# Tuning an antibody interface against a DUF4440 protein

The target was a DUF4440 domain-containing protein from Bacteroidota.

Target sequence: MIDNFDRTSPVGAVKYFRNCIYLGDLKGALSCFDPEGVYIERDGQEIKGLSNIEKALQSICSWKPDIQGIRQRVTIVGDLAMWIDKYLVKAKRPNGDPMEMEGVTACIMKRNIDGIWLWLVDNPFAADDIAN

The binder was an antibody Fv, made of a heavy chain (HC) and a light chain (LC).

Starting design: VH: DVQLQESGPSLVKPSQTLSLTCSVTGDSIKSHPVSWIRKFPGNRLEYMGFVSGEDSSYYNPSLKSRISITRDTSKNQYYLDLNSVTTEDTATYYCANRPGGYWGQGTLVTVSA VL: DIVLTQSPATLSVTPGNSVSLSCRASQSISAYIHWYQQKSHESPRLLIKYALIQDSGIPSRFSGSGSGTDFTLSINSVETEDFGMYFCQQSKSRLRTFGGGTKLEIK

The site on the target included two acidic loops, one carrying Asp34, Pro35 and Glu36, the other Ile113 and Asp114, along with a helical surface around Leu30 and Leu50. Binder residues are marked HC or LC, and numbering is sequential along each chain rather than by an antibody scheme. Every structure and every effect on binding came from computational prediction, and none was measured.

## Trial 1: HC Pro99

Swapping HC proline 99 to serine made predicted binding far weaker. In the starting design, this CDR-H3 proline rested against target Asp114 and Ile116, whereas the serine variant could not be placed reliably. Serine probably gave up both nonpolar surface and the backbone restraint that shaped the loop.

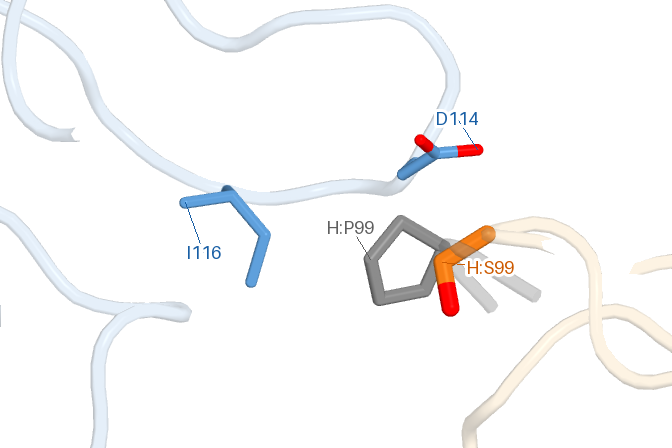
HC proline 99 to serine beside target Asp114 and Ile116, with the old side chain gray, the new one orange and target residues blue. In every panel, a dashed line is a polar contact in that particular model; the text follows the consensus of the predictions, so the two can differ.

## Trial 2: LC Leu52

Predicted binding grew stronger with the swap of LC leucine 52 to isoleucine, and this variant became the current lead. The CDR-L2 leucine had touched target Leu50; isoleucine reached Ser51 as well, although HC Pro99 lost contact with target Asp114. Branching closer to the backbone may have fitted this helical surface better.

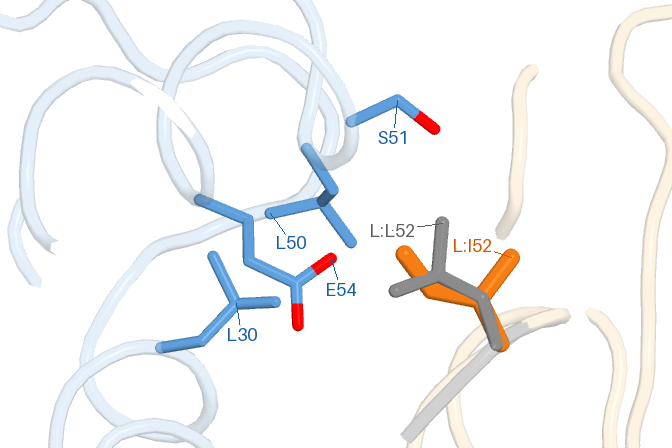
LC leucine 52 to isoleucine, with target Leu30, Leu50, Ser51 and Glu54.

## Trial 3: LC Ser91

Changing LC serine 91 to proline left predicted binding about the same, so the current lead stayed. Serine in CDR-L3 had packed against target Ile113, which proline only grazed. That small contact apparently contributed little.

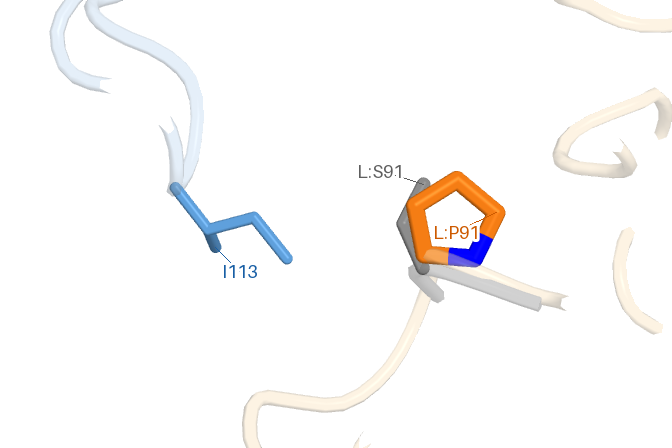
LC serine 91 to proline, with target Ile113.

## Trial 4: LC Lys92

The swap of LC lysine 92 to glutamate gave far weaker predicted binding. Lysine had formed a salt bridge from CDR-L3 to target Glu36, and no dependable binding arrangement emerged with glutamate. Reversing the charge likely turned attraction to this acidic loop into repulsion.

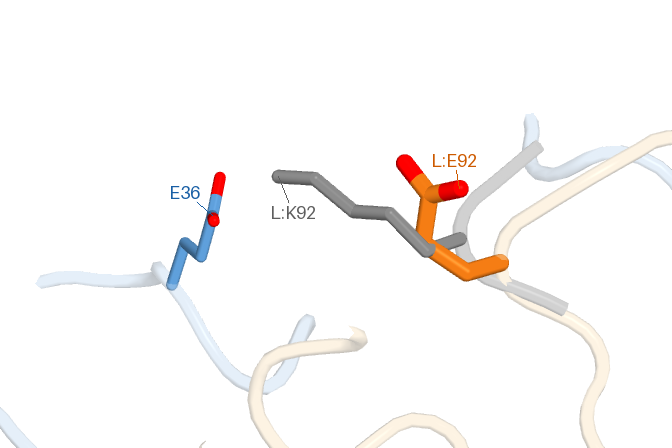
LC lysine 92 to glutamate, with target Glu36.

## Trial 5: HC Lys30, LC Ala31 and LC Arg96

Together, HC lysine 30 to isoleucine, LC alanine 31 to glycine and LC arginine 96 to alanine made predicted binding much weaker. The CDR-L3 arginine had packed against target Ile113, hydrogen-bonded to its backbone and formed a salt bridge with Asp114. Alanine kept none of this, and a new hydrogen bond from LC Ser30 to target Glu36 did not compensate.

The other two positions had little or no target contact before or after. Losing arginine was therefore the likeliest cause, though this trial did not isolate it.

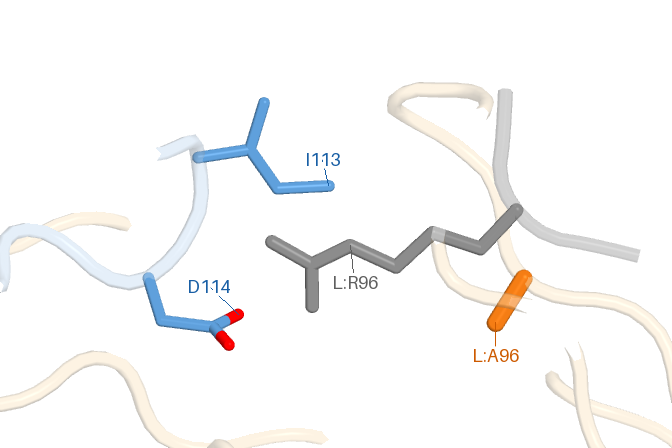
LC arginine 96 to alanine, with target Ile113 and Asp114.

## Trial 6: LC Ser91

Predicted binding was weaker after the swap of LC serine 91 to aspartate. Aspartate preserved serine's packing against target Ile113 but brought a negative charge near Asp114. Since uncharged proline had been tolerated here, repulsion was a better explanation than a need for serine.

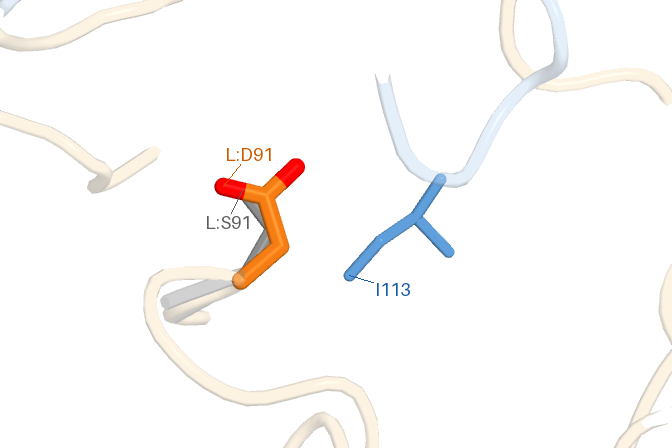
LC serine 91 to aspartate, with target Ile113.

## Trial 7: HC Pro33, LC Tyr32, LC Tyr50 and LC Lys92

This trial combined HC proline 33 to lysine, LC tyrosine 32 to leucine, LC tyrosine 50 to arginine and LC lysine 92 to histidine, and predicted binding was far weaker. The variant's position on the target was too uncertain to assign contacts.

Previously, HC Pro33 had touched target Asp114 and LC Lys92 had paired with Glu36. Both tyrosines had lain against target Pro35, with LC Tyr32 hydrogen-bonding to Asp34 and LC Tyr50 to Asn112. Too much of this network was probably disturbed at once, but no single swap could be blamed.

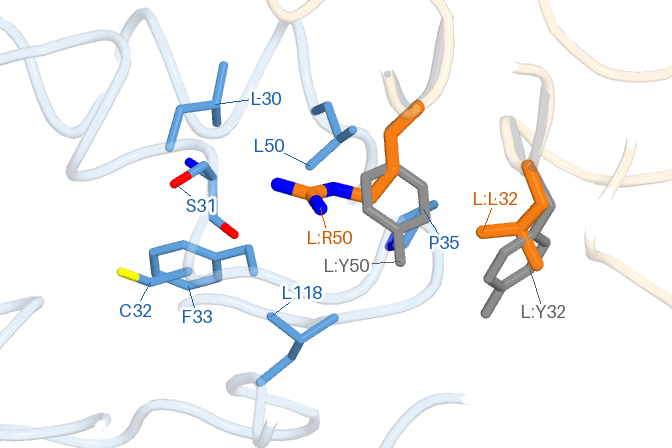
LC tyrosine 32 to leucine and LC tyrosine 50 to arginine, overlaid on the earlier design's pose, with target residues including Leu30, Pro35 and Leu118.

## Trial 8: LC Tyr32

On its own, LC tyrosine 32 to alanine weakened predicted binding sharply. The CDR-L1 tyrosine had spread across target Asp34, Pro35 and Glu36 while hydrogen-bonding to Asp34; with alanine, no convincing complex formed. A methyl group presumably could replace neither the broad ring nor its polar tip.

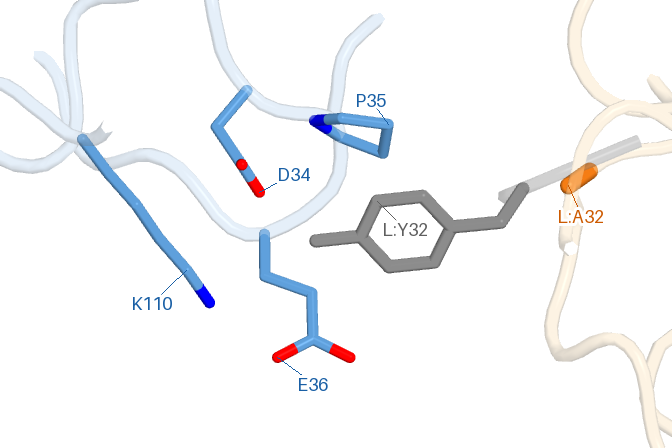
LC tyrosine 32 to alanine, with target Asp34, Pro35, Glu36 and Lys110.

## Trial 9: LC Arg94

Predicted binding was essentially unchanged by LC arginine 94 to leucine, and the swap was not kept. Leucine in CDR-L3 packed against target Ile113, which arginine had only brushed. The pairing was chemically sensible, but the added contact brought no evident benefit.

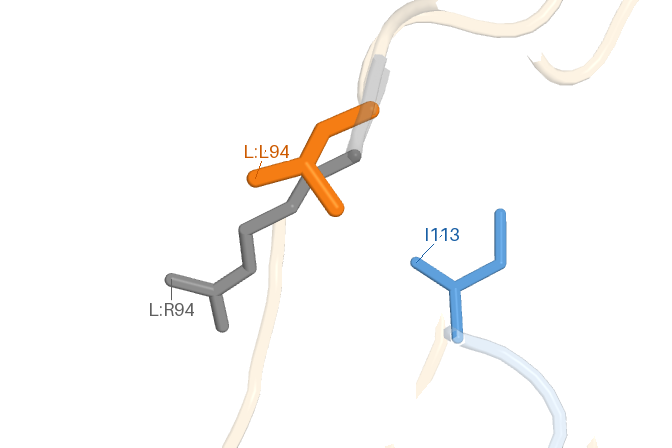
LC arginine 94 to leucine, with target Ile113.

## Trial 10: HC Lys30, Pro33, Gly53 and Arg98

Four HC swaps, lysine 30 to isoleucine, proline 33 to alanine, glycine 53 to lysine and arginine 98 to glutamine, produced stronger predicted binding. All four entered the current lead.

Where glycine had made no lasting contact, HC Lys53 in CDR-H2 formed a salt bridge with target Asp6 and a hydrogen bond with Thr8. HC Gln98 still packed against target Asp114 but lacked arginine's salt bridge, and HC Ala33 lost proline's contact with the same residue. HC Glu54 also lost its salt bridge to target Arg111, while HC position 30 stayed out of contact. The new lysine may have outweighed these losses, but it was not tested alone.

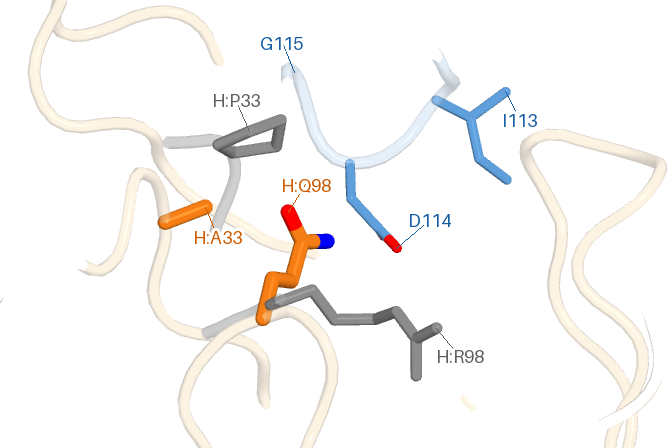
HC arginine 98 to glutamine and HC proline 33 to alanine, with target Ile113, Asp114 and Gly115.

## Trial 11: LC Arg96

Made alone, the swap of LC arginine 96 to alanine left predicted binding weaker. The salt bridge to target Asp114 disappeared, along with the packing and backbone hydrogen bond at Ile113. This isolated the cost suspected in trial 5, and suggested that arginine's long stem and charged tip suited a loop that was both nonpolar and acidic.

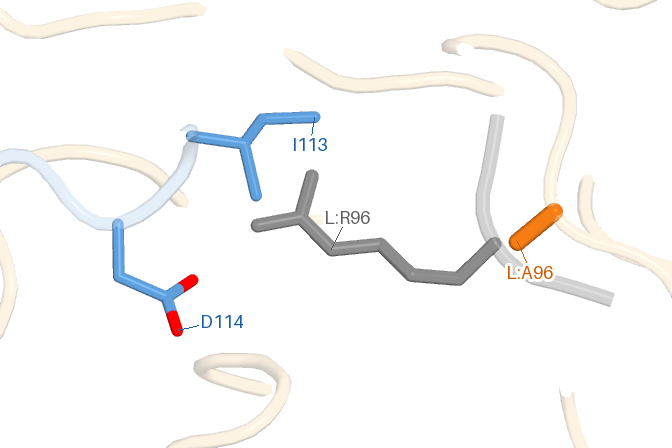
LC arginine 96 to alanine, beside target Ile113 and Asp114.

## Trial 12: HC Glu54, LC Ser30 and LC Ser91

Far weaker predicted binding followed HC glutamate 54 to arginine, LC serine 30 to threonine and LC serine 91 to aspartate. Unlike the glutamate, HC Arg54 engaged target Thr8 through packing and hydrogen bonds. LC Thr30 added a hydrogen bond to the existing contact with target Glu36.

However, LC Asp91 again sat near target Asp114, and LC Arg96 lost its hydrogen bond to the Ile113 backbone. Given trial 6, charge repulsion plausibly contributed, although the other swaps may have had costs too.

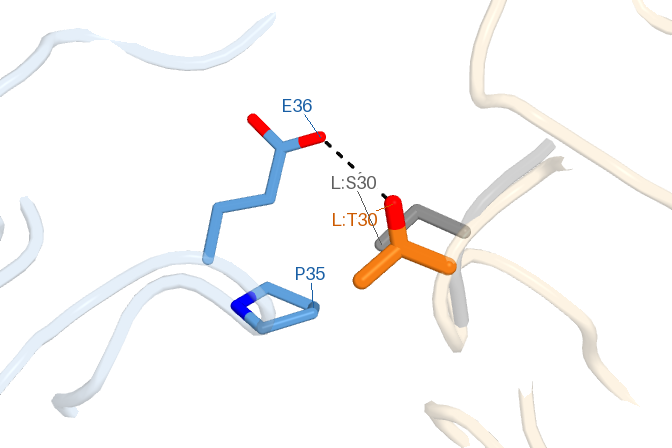
LC serine 30 to threonine, with target Pro35 and Glu36.

## Trial 13: LC Ser30, Ala31, Tyr50 and Ile53

With four LC swaps, serine 30 to arginine, alanine 31 to isoleucine, tyrosine 50 to glutamate and isoleucine 53 to leucine, predicted binding became much weaker. No trustworthy placement was found.

In the current lead, LC Ser30 met target Glu36, LC Ala31 skimmed Pro35, LC Tyr50 engaged Pro35 and Asn112, and LC Ile53 covered Leu30 and Ser31. Trading an aromatic ring for a negative charge near an acidic loop was a plausible cause, as was crowding from the larger CDR-L1 side chains.

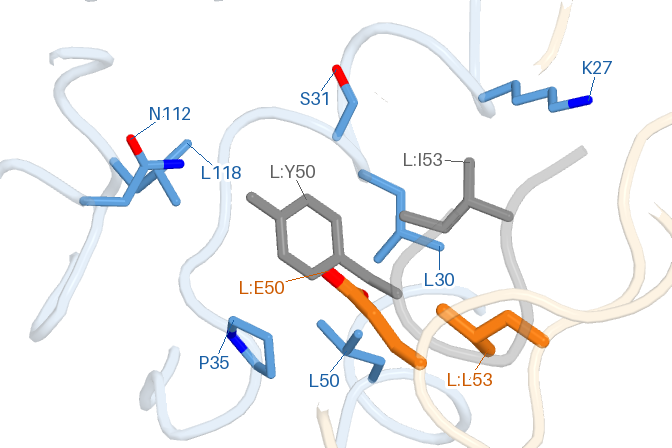
LC tyrosine 50 to glutamate and LC isoleucine 53 to leucine, with target residues including Leu30, Ser31, Pro35 and Asn112.

## Trial 14: HC Ile29, His32 and Glu54

With three HC swaps, isoleucine 29 to serine, histidine 32 to asparagine and glutamate 54 to aspartate, predicted binding became stronger, and all three joined the current lead.

The CDR-H1 histidine had packed against target Thr8 and Asp114. Asparagine kept the Thr8 contact and hydrogen-bonded to the Asp114 backbone, while HC Pro99 regained contact with target Ile116. HC positions 29 and 54 made no steady contact before or after. The compact amide offered the most direct explanation, though changes in loop shape could not be excluded.

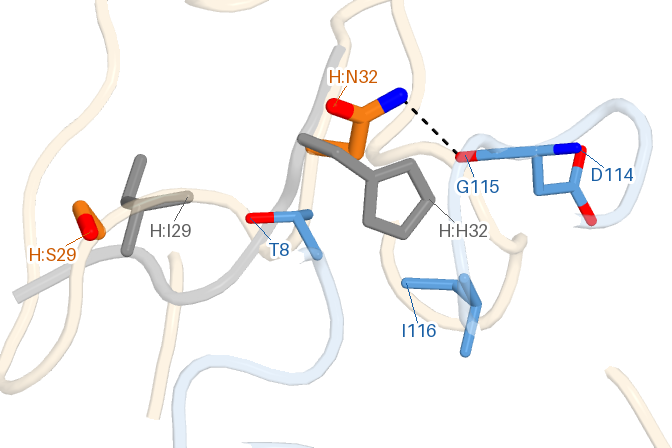
HC histidine 32 to asparagine and HC isoleucine 29 to serine, with target Thr8, Asp114, Gly115 and Ile116.

## Trial 15: HC Pro99

Swapping HC proline 99 to tyrosine weakened predicted binding. Tyrosine kept the contacts with target Asp114 and Ile116 and added packing and a hydrogen bond at Arg7. Meanwhile, HC Gln98 lost contact with target Asp114, and LC Gln54 with Lys27. Since serine had also fared poorly, proline's compact, rigid ring probably mattered more than extra reach.

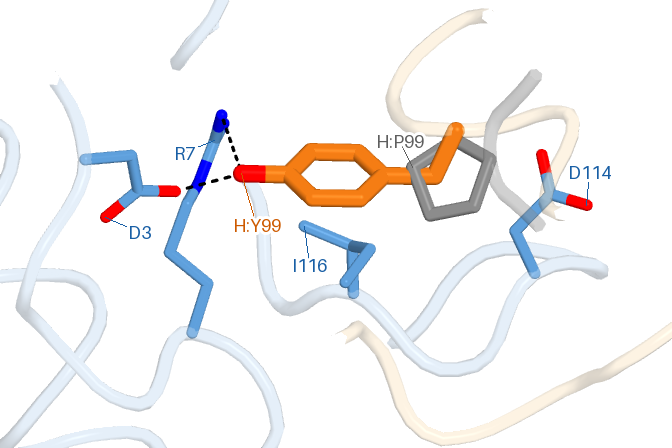
HC proline 99 to tyrosine, with target Asp3, Arg7, Asp114 and Ile116.

## Trial 16: LC Arg96

Predicted binding was far weaker after LC arginine 96 to tryptophan. Arginine's packing, hydrogen bond and salt bridge gave way to glancing contact with target Ile113 and Asp114. Alongside the alanine result, this suggested that bulk could not substitute for a flexible, positively charged hydrogen-bond donor.

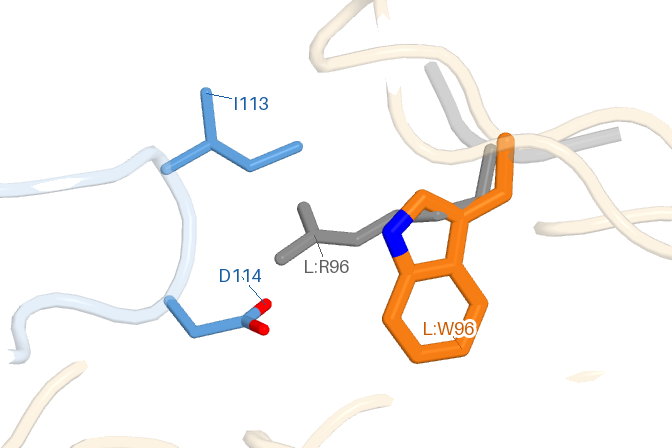
LC arginine 96 to tryptophan, with target Ile113 and Asp114.

## The final design

The best design came from trial 14 and carried the swaps of trials 2, 10 and 14. Its predicted binding was far stronger than that of the starting design, and its interface was modelled with confidence.

Final design: VH: DVQLQESGPSLVKPSQTLSLTCSVTGDSSISNAVSWIRKFPGNRLEYMGFVSKDDSSYYNPSLKSRISITRDTSKNQYYLDLNSVTTEDTATYYCANQPGGYWGQGTLVTVSA VL: DIVLTQSPATLSVTPGNSVSLSCRASQSISAYIHWYQQKSHESPRLLIKYAIIQDSGIPSRFSGSGSGTDFTLSINSVETEDFGMYFCQQSKSRLRTFGGGTKLEIK

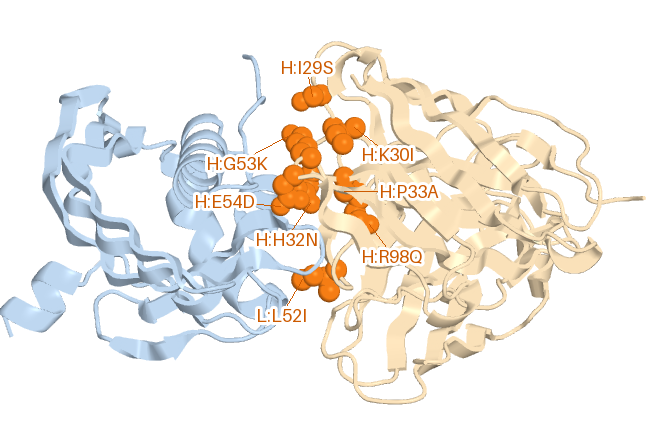
The whole final complex, with the target pale blue, the binder pale orange and side chains that differ from the start as orange spheres.

## What this target wanted from a binder

The predictions favored a positive side chain facing each acidic loop: LC Lys92 at target Glu36 and LC Arg96 at Asp114. They also favored the hydrogen-bonding aromatic LC Tyr32 across target Asp34 to Glu36, and the rigid HC Pro99 against Asp114 and Ile116. The branched, nonpolar LC Ile52 suited target Leu50 and Ser51. Single swaps supported each of these choices.

Support for aromatic LC Tyr50, the small amide of HC Asn32 and positive HC Lys53 was less direct, because it came from combined swaps. The lysine's contacts were also not among the steady ones in the final interface. LC position 94 accepted either arginine or leucine.

The predictions disfavored negative charge at LC positions 91 and 92, removal of the ring at LC position 32, and both the smaller and the bulkier replacements tried for LC Arg96 and HC Pro99. Extra contacts were not by themselves enough to strengthen predicted binding.